# Designing a nanobody against a LytTR-type domain protein

## The target and its site

The target is an HTH LytTR-type domain-containing protein from Sphingobacteriaceae, and the sequence used here may represent one domain of it.

Target sequence: MSCATFQEVFSNNSGVVYQCDLESCFYVEFEGKRAKYSVRNLMQLKRKLDHFKIEEIFAVDSLNPSGVEIVTISTTNYCYILNPLQIIRFRELLDQTFFNLHVNQVLKDCLQYAVLA

The binder is a 125-residue nanobody (VHH) with three variable loops, CDR1 to CDR3.

Starting sequence: QVQLVESGGGSVQAGGSLRLSCAASGNTSSIRIMGWFRQGPGKEREGVASIRTIGGSTYYTDSVKGRFTISQDNAKNTIYLQMNSLKPEDTAMYFCAGAPRLTWEPLLPSNYAYWGRGTQVTVSS

The predicted pose of the binder on its target:
Amino acid sequence: MSCATFQEVFSNNSGVVYQCDLESCFYVEFEGKRAKYSVRNLMQLKRKLDHFKIEEIFAVDSLNPSGVEIVTISTTNYCYILNPLQIIRFRELLDQTFFNLHVNQVLKDCLQYAVLA
Amino acid sequence: QVQLVESGGGSVQAGGSLRLSCAASGNTSSIRIMGWFRQGPGKEREGVASIRTIGGSTYYTDSVKGRFTISQDNAKNTIYLQMNSLKPEDTAMYFCAGAPRLTWEPLLPSNYAYWGRGTQVTVSS
């Protein structure tokens, strides 16, 4: 049995991210790859994907003729092998996920301090 | 306000093939995932295969991987289940189902809100 408080944070054509409050974790599916993330590991993934510069990942040269990048998550065995379009799509998935998490936190904070119940 | 209608069931000898269809009507834009479930005699309903309506990700229970293929035709609001290499254990009432929300457990019947009446599949040895 998985988490009873499973909640979709964001989804698009490339994937979906769920939040599980009971386990304090996230579940990420990206182009068929499914993995469970702690908050810290999801933040690590976000930071690693954000580090790529668009102009650099599309540049093909003799030092990276395959054109793919490898993204690993420390403390896990997770490994992504991503072409430039996949990097863009994964960043889109996570950018919107984190935006939605921020919006949800702002709404929660406002309701906590609301005088009107 | 969503209706699901299955077709394509029947009897077939072991090793044979069948193709099930499920047409959705009504408020079909609300459906985020559709799938096939089955219930054999004296058994609980179990997930067989499901597919996200946007993006097309598919999910299969282990016992059907490599033998069954779920697909969709979004223009017709229809999903299909191509069942190859059928075994007597595949004998069951097959139900089409849909849900308005995605879930990490896409083969769990309790996550589905809309259900068809079912179509019988019988595989004889």
């Amino acid at each position: 049995m998985s988490c009873a408080t499973f909640q979709e944070v964001f989804s698009n054509n490339s994937g979906v991210v769920y939040q599980c409050d009971l386990e304090s974790c996230f579940y990420v599916e990206f182009e068929g790859k499914r993995a469970k993330y702690s908050v810290r590991n999801l933040m690590q993934l976000k930071r690693k994907l954000d580090h790529f510069k668009i102009e650099e990942i599309f540049a093909v040269d003799s030092l990276n003729p395959s054109g793919v990048e490898i993204v690993t998550i420390s403390t896990t065995n997770y490994c992504y092998i991503l072409n430039p379009l996949q990097i863009i799509r994964f960043r889109e998935l996570l950018d919107q996920t984190f935006f939605n998490l921020h919006v949800n936190q702002v709404l929660k904070d406002c309701l906590q301090y609301a005088v009107l119940a | 306000q969503v209706q699901l209608v299955e077709s394509g069931g029947g009897s077939v000898q072991a090793g044979g093939s069948l193709r099930l269809s499920c047409a959705a009507s009504g408020n079909t834009s609300s459906i985020r995932i559709m799938g096939w479930f089955r219930q054999g005699p004296g058994k609980e309903r179990e997930g067989v295969a499901s597919i996200r309506t946007i993006g097309g990700s598919t999910y299969y229970t282990d016992s059907v991987k490599g033998r069954f293929t779920i697909s969709q035709d979004n223009a017709k609001n229809t999903i299909y289940l191509q069942m190859n290499s059928l075994k007597p254990e595949d004998t069951a009432m097959y139900f089409c189902a849909g849900a308005p929300r995605l879930t990490w457990e896409p083969l769990l019947p309790s996550n589905y809100a809309y259900w068809g009446r079912g179509t019988q599949v019988t595989v004889s040895s």

The site lies toward the target's N-terminus, on β-strands and adjoining loops between Phe6 and Ala35. Residues are numbered sequentially along each chain, without an antibody numbering scheme. All structures and binding effects here are computed, and only experiments could confirm them. Each variant is built on, and compared with, the best design so far, called the incumbent.

## Binder positions 103 and 54

The first variant carries p.Thr103Met in CDR3, and predicted binding is essentially unchanged. Neither it nor the starting design can be placed reliably on the target, so there are no dependable contacts to compare. The starting design remains the incumbent.

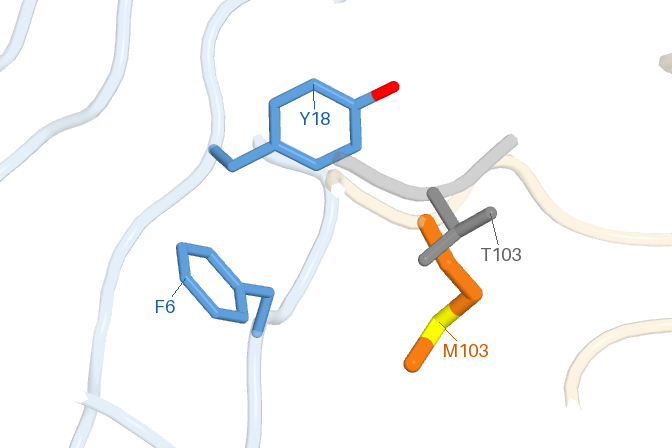
Binder edit p.Thr103Met near target Phe6 and Tyr18, with the old side chain in gray, the new one in orange and target residues in blue. Each close-up shows one of several predicted models, with close polar atoms joined by dashes; the text follows the consensus of the predictions, so the two can differ.

With p.Ile54Leu in CDR2, predicted binding is improved. The complex now has a credible arrangement, in which Leu54 grazes target Asn13. Leucine is as large and hydrophobic as isoleucine but branches farther from the backbone, which may suit this loop better. So light a contact hardly explains the gain by itself. This variant becomes the incumbent.

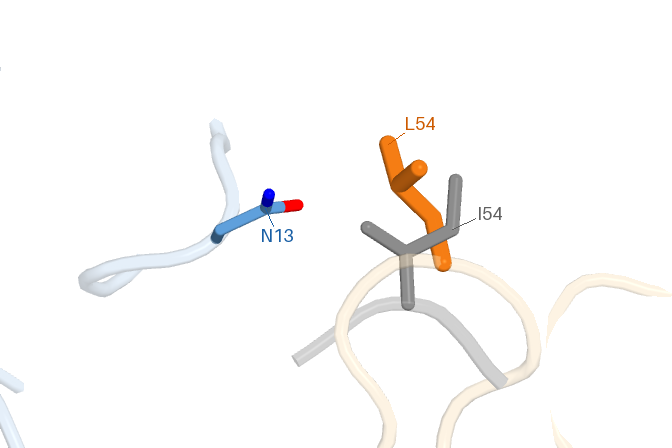
Binder edit p.Ile54Leu beside target Asn13.

## CDR3 against the target's strands

Introducing p.Leu102Phe greatly reduces predicted binding. In the incumbent, Leu102 rests against target Tyr18, whereas the variant has no dependable placement. An aromatic partner for tyrosine is chemically plausible, but the larger, rigid ring may not fit the space that leucine occupies.

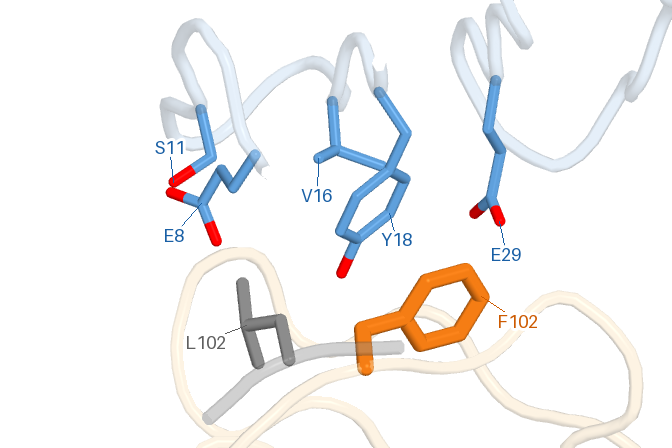
Binder edit p.Leu102Phe with target Glu8, Ser11, Val16, Tyr18 and Glu29.

At the neighboring position, p.Thr103Val sharply reduces predicted binding. Thr103 hydrogen-bonds to target Tyr18 through its backbone, and with valine the docking becomes uncertain. Valine has the same backbone groups and nearly the same shape, so that bond does not explain the loss. The threonine hydroxyl may help organize the loop in this incumbent.

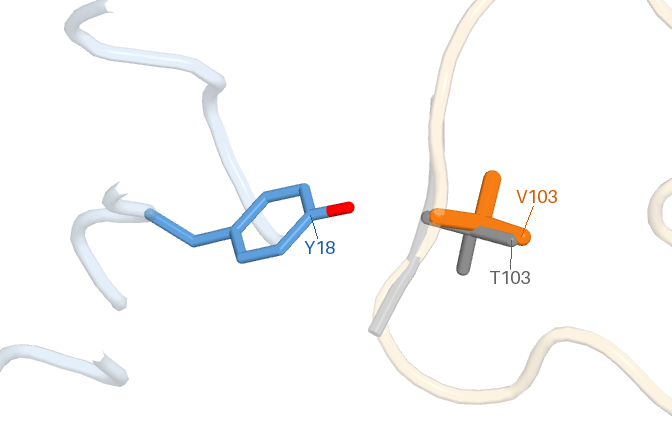
Binder edit p.Thr103Val beside target Tyr18.

The edit p.Pro106Asp leaves predicted binding much reduced. Pro106 only brushes target Arg34. Aspartate could in principle pair with that arginine, yet no convincing complex emerges. Proline restricts the backbone, so its value may lie in shaping CDR3.

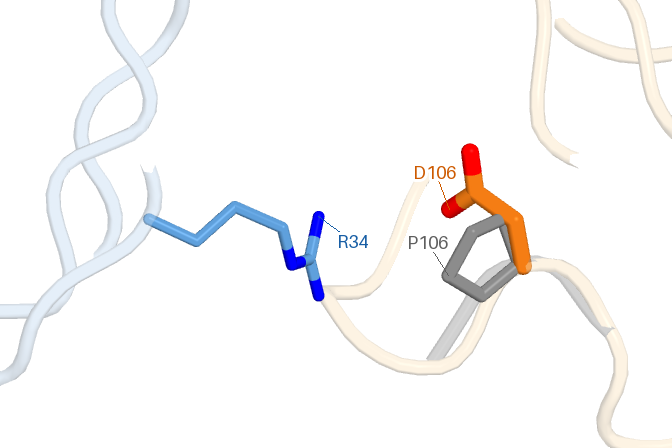
Binder edit p.Pro106Asp near target Arg34, with the variant laid onto the earlier design's pose.

When p.Leu102Phe is combined with p.Pro106Tyr, predicted binding is again greatly reduced. Aromatic rings replace the residues that meet target Tyr18 and Arg34, and the model cannot settle on a binding mode. Phe102 already causes a large loss alone, so the effect of Tyr106 cannot be separated.

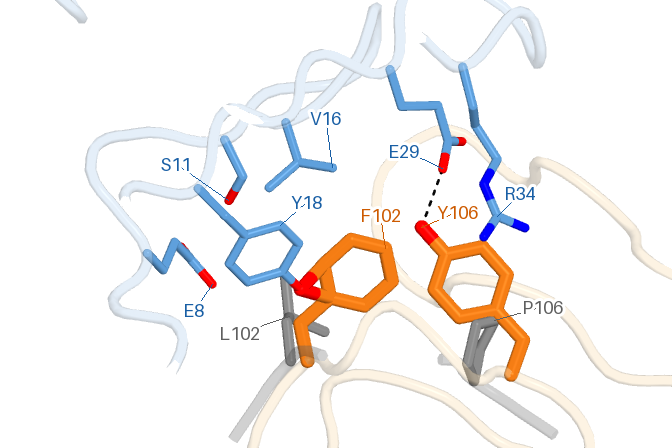
Binder edits p.Leu102Phe and p.Pro106Tyr with target Glu8, Ser11, Val16, Tyr18, Glu29 and Arg34.

Pairing p.Leu102Phe with p.Thr103Ile also brings a large reduction in predicted binding. Both original residues engage target Tyr18, while the variant's position is unresolved. Isoleucine, like valine, lacks the threonine hydroxyl, but all we can conclude is that it does not rescue Phe102.

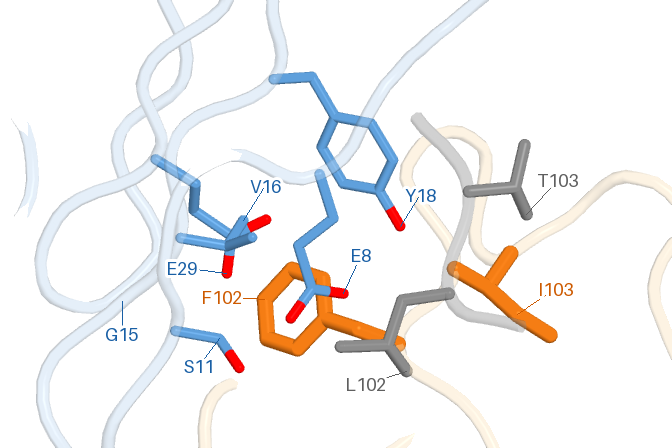
Binder edits p.Leu102Phe and p.Thr103Ile with target Glu8, Ser11, Gly15, Val16, Tyr18 and Glu29.

For p.Glu105Val, predicted binding is reduced. Glu105 lightly touches target Met1 and Phe6, whereas Val105 keeps no consistent contact. Although those partners are hydrophobic, the shorter valine may simply fail to reach them as glutamate's methylene groups can. None of these CDR3 edits is kept.

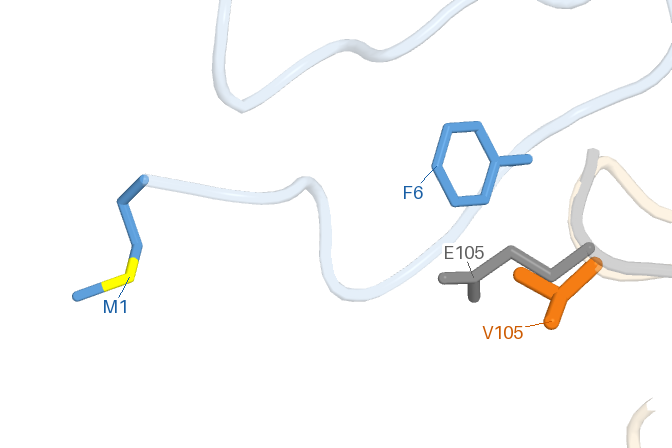
Binder edit p.Glu105Val near target Met1 and Phe6.

## CDR2 and its neighbors around target Asn13 and Glu29

In CDR2, p.Gly55Leu reduces predicted binding severely. Gly55 just reaches target Asn13, and with leucine the nanobody cannot be positioned with confidence. Glycine takes little room and permits backbone angles that other residues disfavor, so leucine may crowd the target or strain the turn.

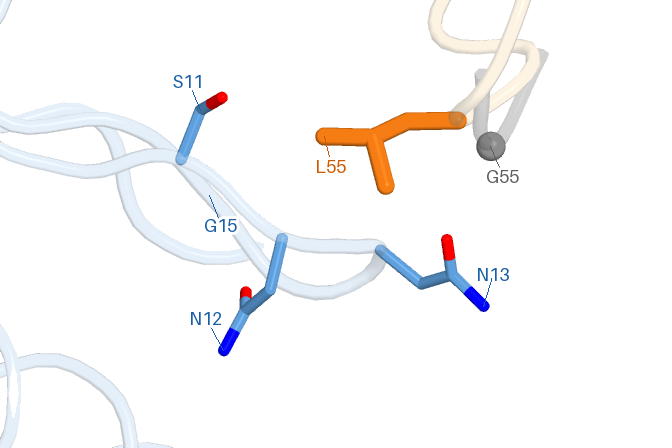
Binder edit p.Gly55Leu near target Ser11, Asn12, Asn13 and Gly15, with the variant laid onto the earlier design's pose.

The next variant joins p.Leu54Lys in CDR2 with p.Thr103Lys in CDR3, and predicted binding is greatly reduced. These positions meet target Asn13 and Tyr18 in the incumbent, but the variant yields no trustworthy complex. Long, charged side chains may be awkward beside these neutral residues, though either lysine could be responsible.

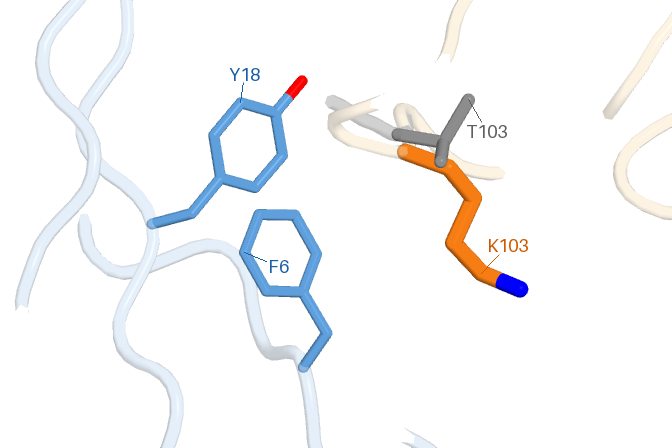
Binder edit p.Thr103Lys near target Phe6 and Tyr18.

Together, p.Tyr59Leu in CDR2 and p.Pro100Lys in CDR3 improve predicted binding. Tyr59 lies against target Glu29 and hydrogen-bonds to it, while Leu59 instead leans on target Arg34, whose aliphatic stem can suit a hydrophobic neighbor. Position 100 has no persistent target contact before or after.

Elsewhere, binder Arg52 settles against target Gly15, binder Ser57 gains a hydrogen bond to Glu29, and binder Leu102 reaches Glu8. The smaller residue at 59 may allow a closer fit, or removing proline may relax CDR3. Neither edit is tested alone, and both pass into the new incumbent.

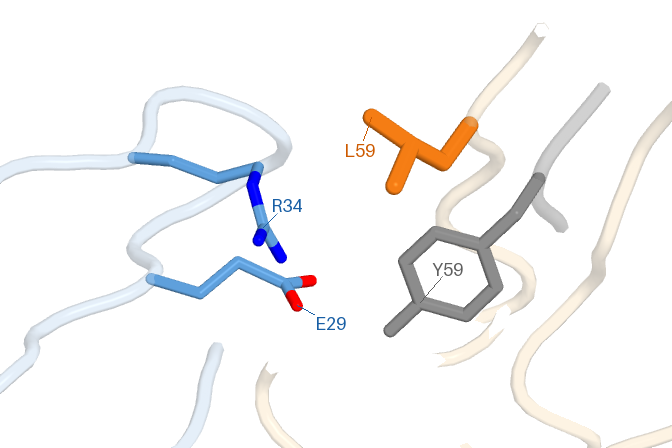
Binder edit p.Tyr59Leu with target Glu29 and Arg34.

With p.Ser57Trp, predicted binding is improved. Serine's hydrogen bond to target Glu29 gives way to one between Trp57 and the backbone of target Asn13, and the tryptophan also lies against Glu31 and Gly32. Indole offers both an NH donor and a broad, flat face, which probably lets it span these target loops. Gly32, having no side chain, leaves its backbone accessible to such a ring. This variant is now the incumbent.

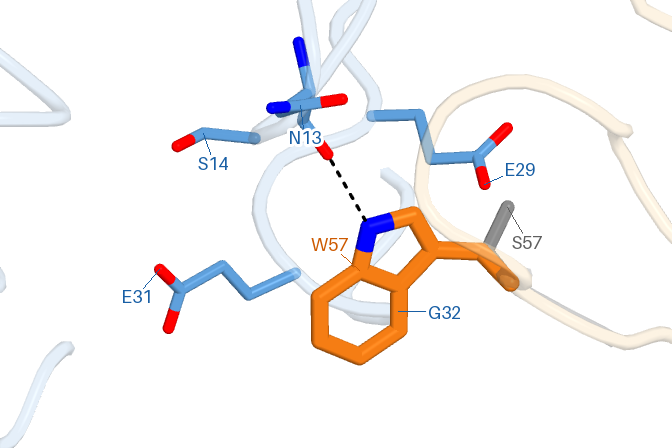
Binder edit p.Ser57Trp with target Asn13, Ser14, Glu29, Glu31 and Gly32.

## Binder position 102 and the CDR2 side of the interface

Back in CDR3, p.Leu102His reduces predicted binding. The incumbent's Leu102 nestles against target Glu8, Val16 and Tyr18, and histidine keeps only Val16 and Tyr18. Binder Arg32 in CDR1 also loses its salt bridge with Glu8 and its hydrogen bond to Ser11.

Binder Arg52 gives up its hydrogen bond to the Asn12 backbone, gaining one to Tyr18 along with close contact and a salt bridge with Glu29. The ring appears to disturb the surrounding polar network, and the new interactions apparently do not repay the loss.

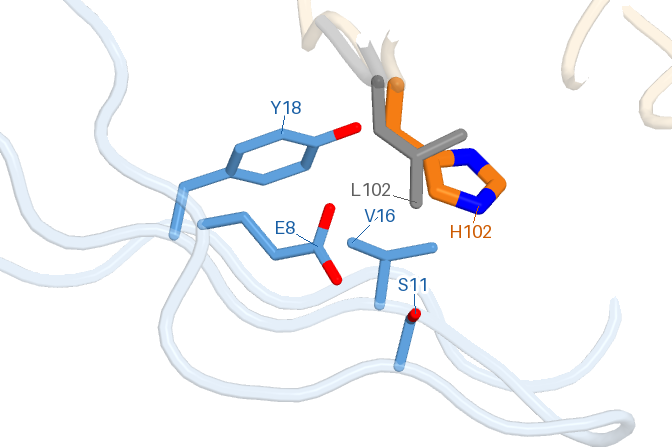
Binder edit p.Leu102His with target Glu8, Ser11, Val16 and Tyr18.

Predicted binding is greatly reduced by p.Leu102Tyr. Leucine's fit against target Glu8, Val16 and Tyr18 is replaced by an uncertain arrangement. Together with phenylalanine and histidine, this suggests that the space accommodates rings poorly, especially larger ones.

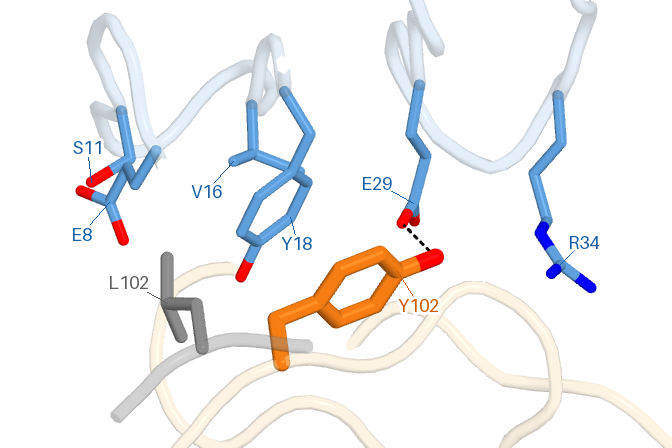
Binder edit p.Leu102Tyr with target Glu8, Ser11, Val16, Tyr18, Glu29 and Arg34.

The edit p.Leu102Ser leaves predicted binding about unchanged. Serine loses leucine's contact with target Val16, but stays against Tyr18 and hydrogen-bonds to both Glu8 and Tyr18. Binder Arg52 trades its bond to the Asn12 backbone for a salt bridge with Glu29, and binder Trp57 loses contact with Gly32.

Hydrogen bonds from a small side chain thus seem able to offset lost hydrophobic contact. Unlike the histidine variant, this one does not lose the interactions of binder Arg32, which may explain the difference. The incumbent keeps Leu102.

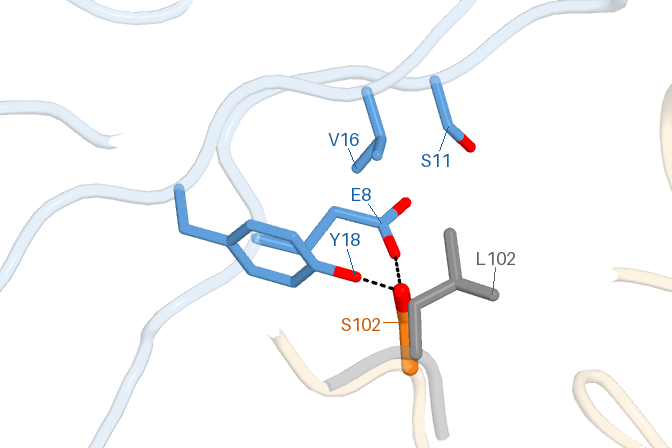
Binder edit p.Leu102Ser with target Glu8, Ser11, Val16 and Tyr18.

A variant with p.Leu59Ser and p.Leu102Val shows strongly reduced predicted binding. The leucines cover target Arg34 and the patch around Val16, respectively, and shortening both leaves no reliable docking. Valine offers neither leucine's reach nor serine's hydroxyl, but the loss could equally arise at position 59.

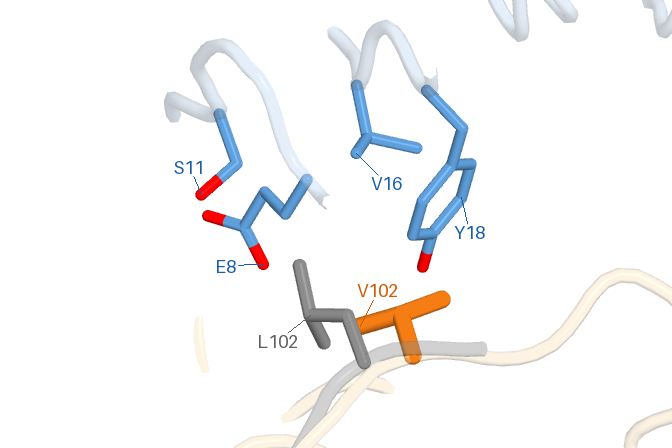
Binder edit p.Leu102Val with target Glu8, Ser11, Val16 and Tyr18.

Combining p.Leu54Pro with p.Leu102Val likewise reduces predicted binding by a wide margin. In this incumbent, Leu54 sits against target Asn12 and Asn13 while Leu102 meets the strands. The variant has no well-defined place on the target. Proline may distort CDR2, and since valine is never tested alone, the cause remains open.

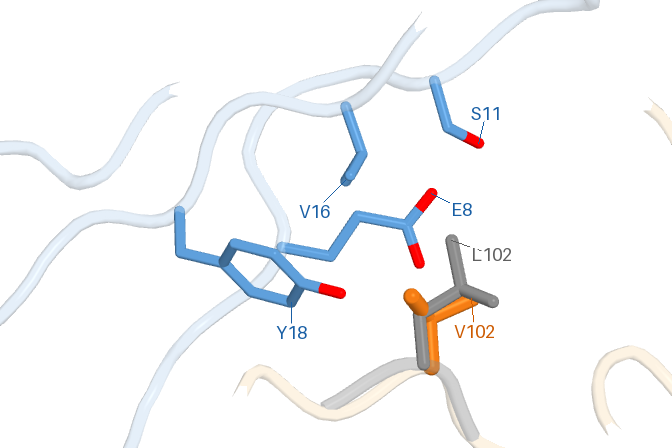
Binder edit p.Leu102Val near target Glu8, Ser11, Val16 and Tyr18, with the variant laid onto the earlier design's pose.

With p.Trp57Gln and p.Leu102Phe, predicted binding is greatly reduced. Trp57's contacts with target Asn13, Glu31 and Gly32 and Leu102's with the strands give way to an unresolved complex. Glutamine can donate a hydrogen bond but lacks indole's broad surface. However, Phe102 alone causes a large loss in an earlier incumbent and could account for this result.

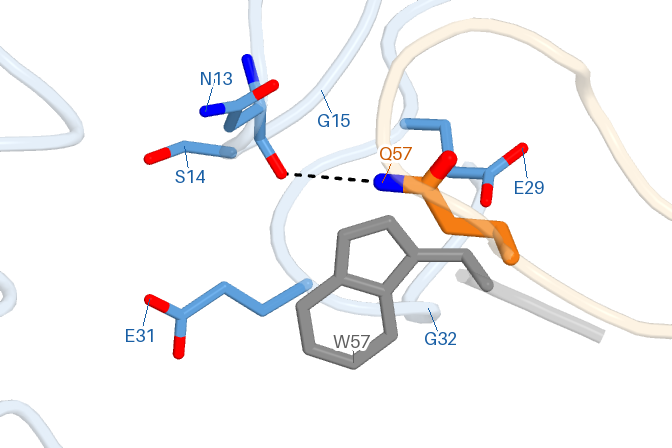
Binder edit p.Trp57Gln with target Asn13, Ser14, Gly15, Glu29, Glu31 and Gly32.

## The whole interface

The best design overall carries p.Ile54Leu, p.Ser57Trp, p.Tyr59Leu and p.Pro100Lys. Its predicted binding is greatly improved over the start, and its interface is modelled with moderate confidence.

Final sequence: QVQLVESGGGSVQAGGSLRLSCAASGNTSSIRIMGWFRQGPGKEREGVASIRTLGGWTLYTDSVKGRFTISQDNAKNTIYLQMNSLKPEDTAMYFCAGAKRLTWEPLLPSNYAYWGRGTQVTVSS

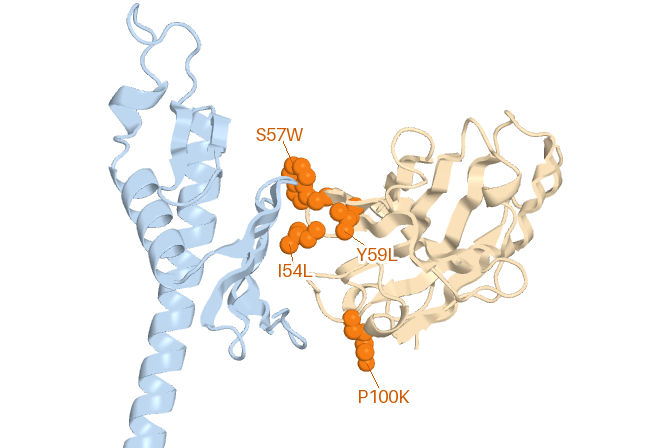
The final complex, with the target in pale blue, the binder in pale orange and side chains that differ from the start as orange spheres.

## What this target wants from a binder

In CDR2, the predictions favor leucine at 54 against target Asn12 and Asn13, glycine at 55, and tryptophan at 57, bonding to the Asn13 backbone while covering Glu31 and Gly32. Leu59, against target Arg34, is supported only jointly with Lys100.

In CDR3, they favor leucine at 102 against target Glu8, Val16 and Tyr18, with serine a comparable alternative. They also favor keeping Thr103, whose backbone bonds to Tyr18, Glu105 against Phe6, and Pro106.

Some modelled anchors are never edited, so their importance is inferred from contacts alone. Binder Trp104 spreads across target Phe6, Tyr18, Tyr27, Val28, Glu29 and Arg34, and its backbone hydrogen-bonds to Arg34. Binder Arg32 pairs with Glu8 and bonds to Ser11, while binder Arg52 bonds to the Asn12 backbone and lies against Gly15.

The predictions disfavor aromatic rings at binder position 102, leucine at 55, valine at 103 or 105, and aspartate at 106. Large predicted losses arise even where the original residue hardly touches the target, which suggests preserving the residues that may shape the loops as carefully as those that make the contacts.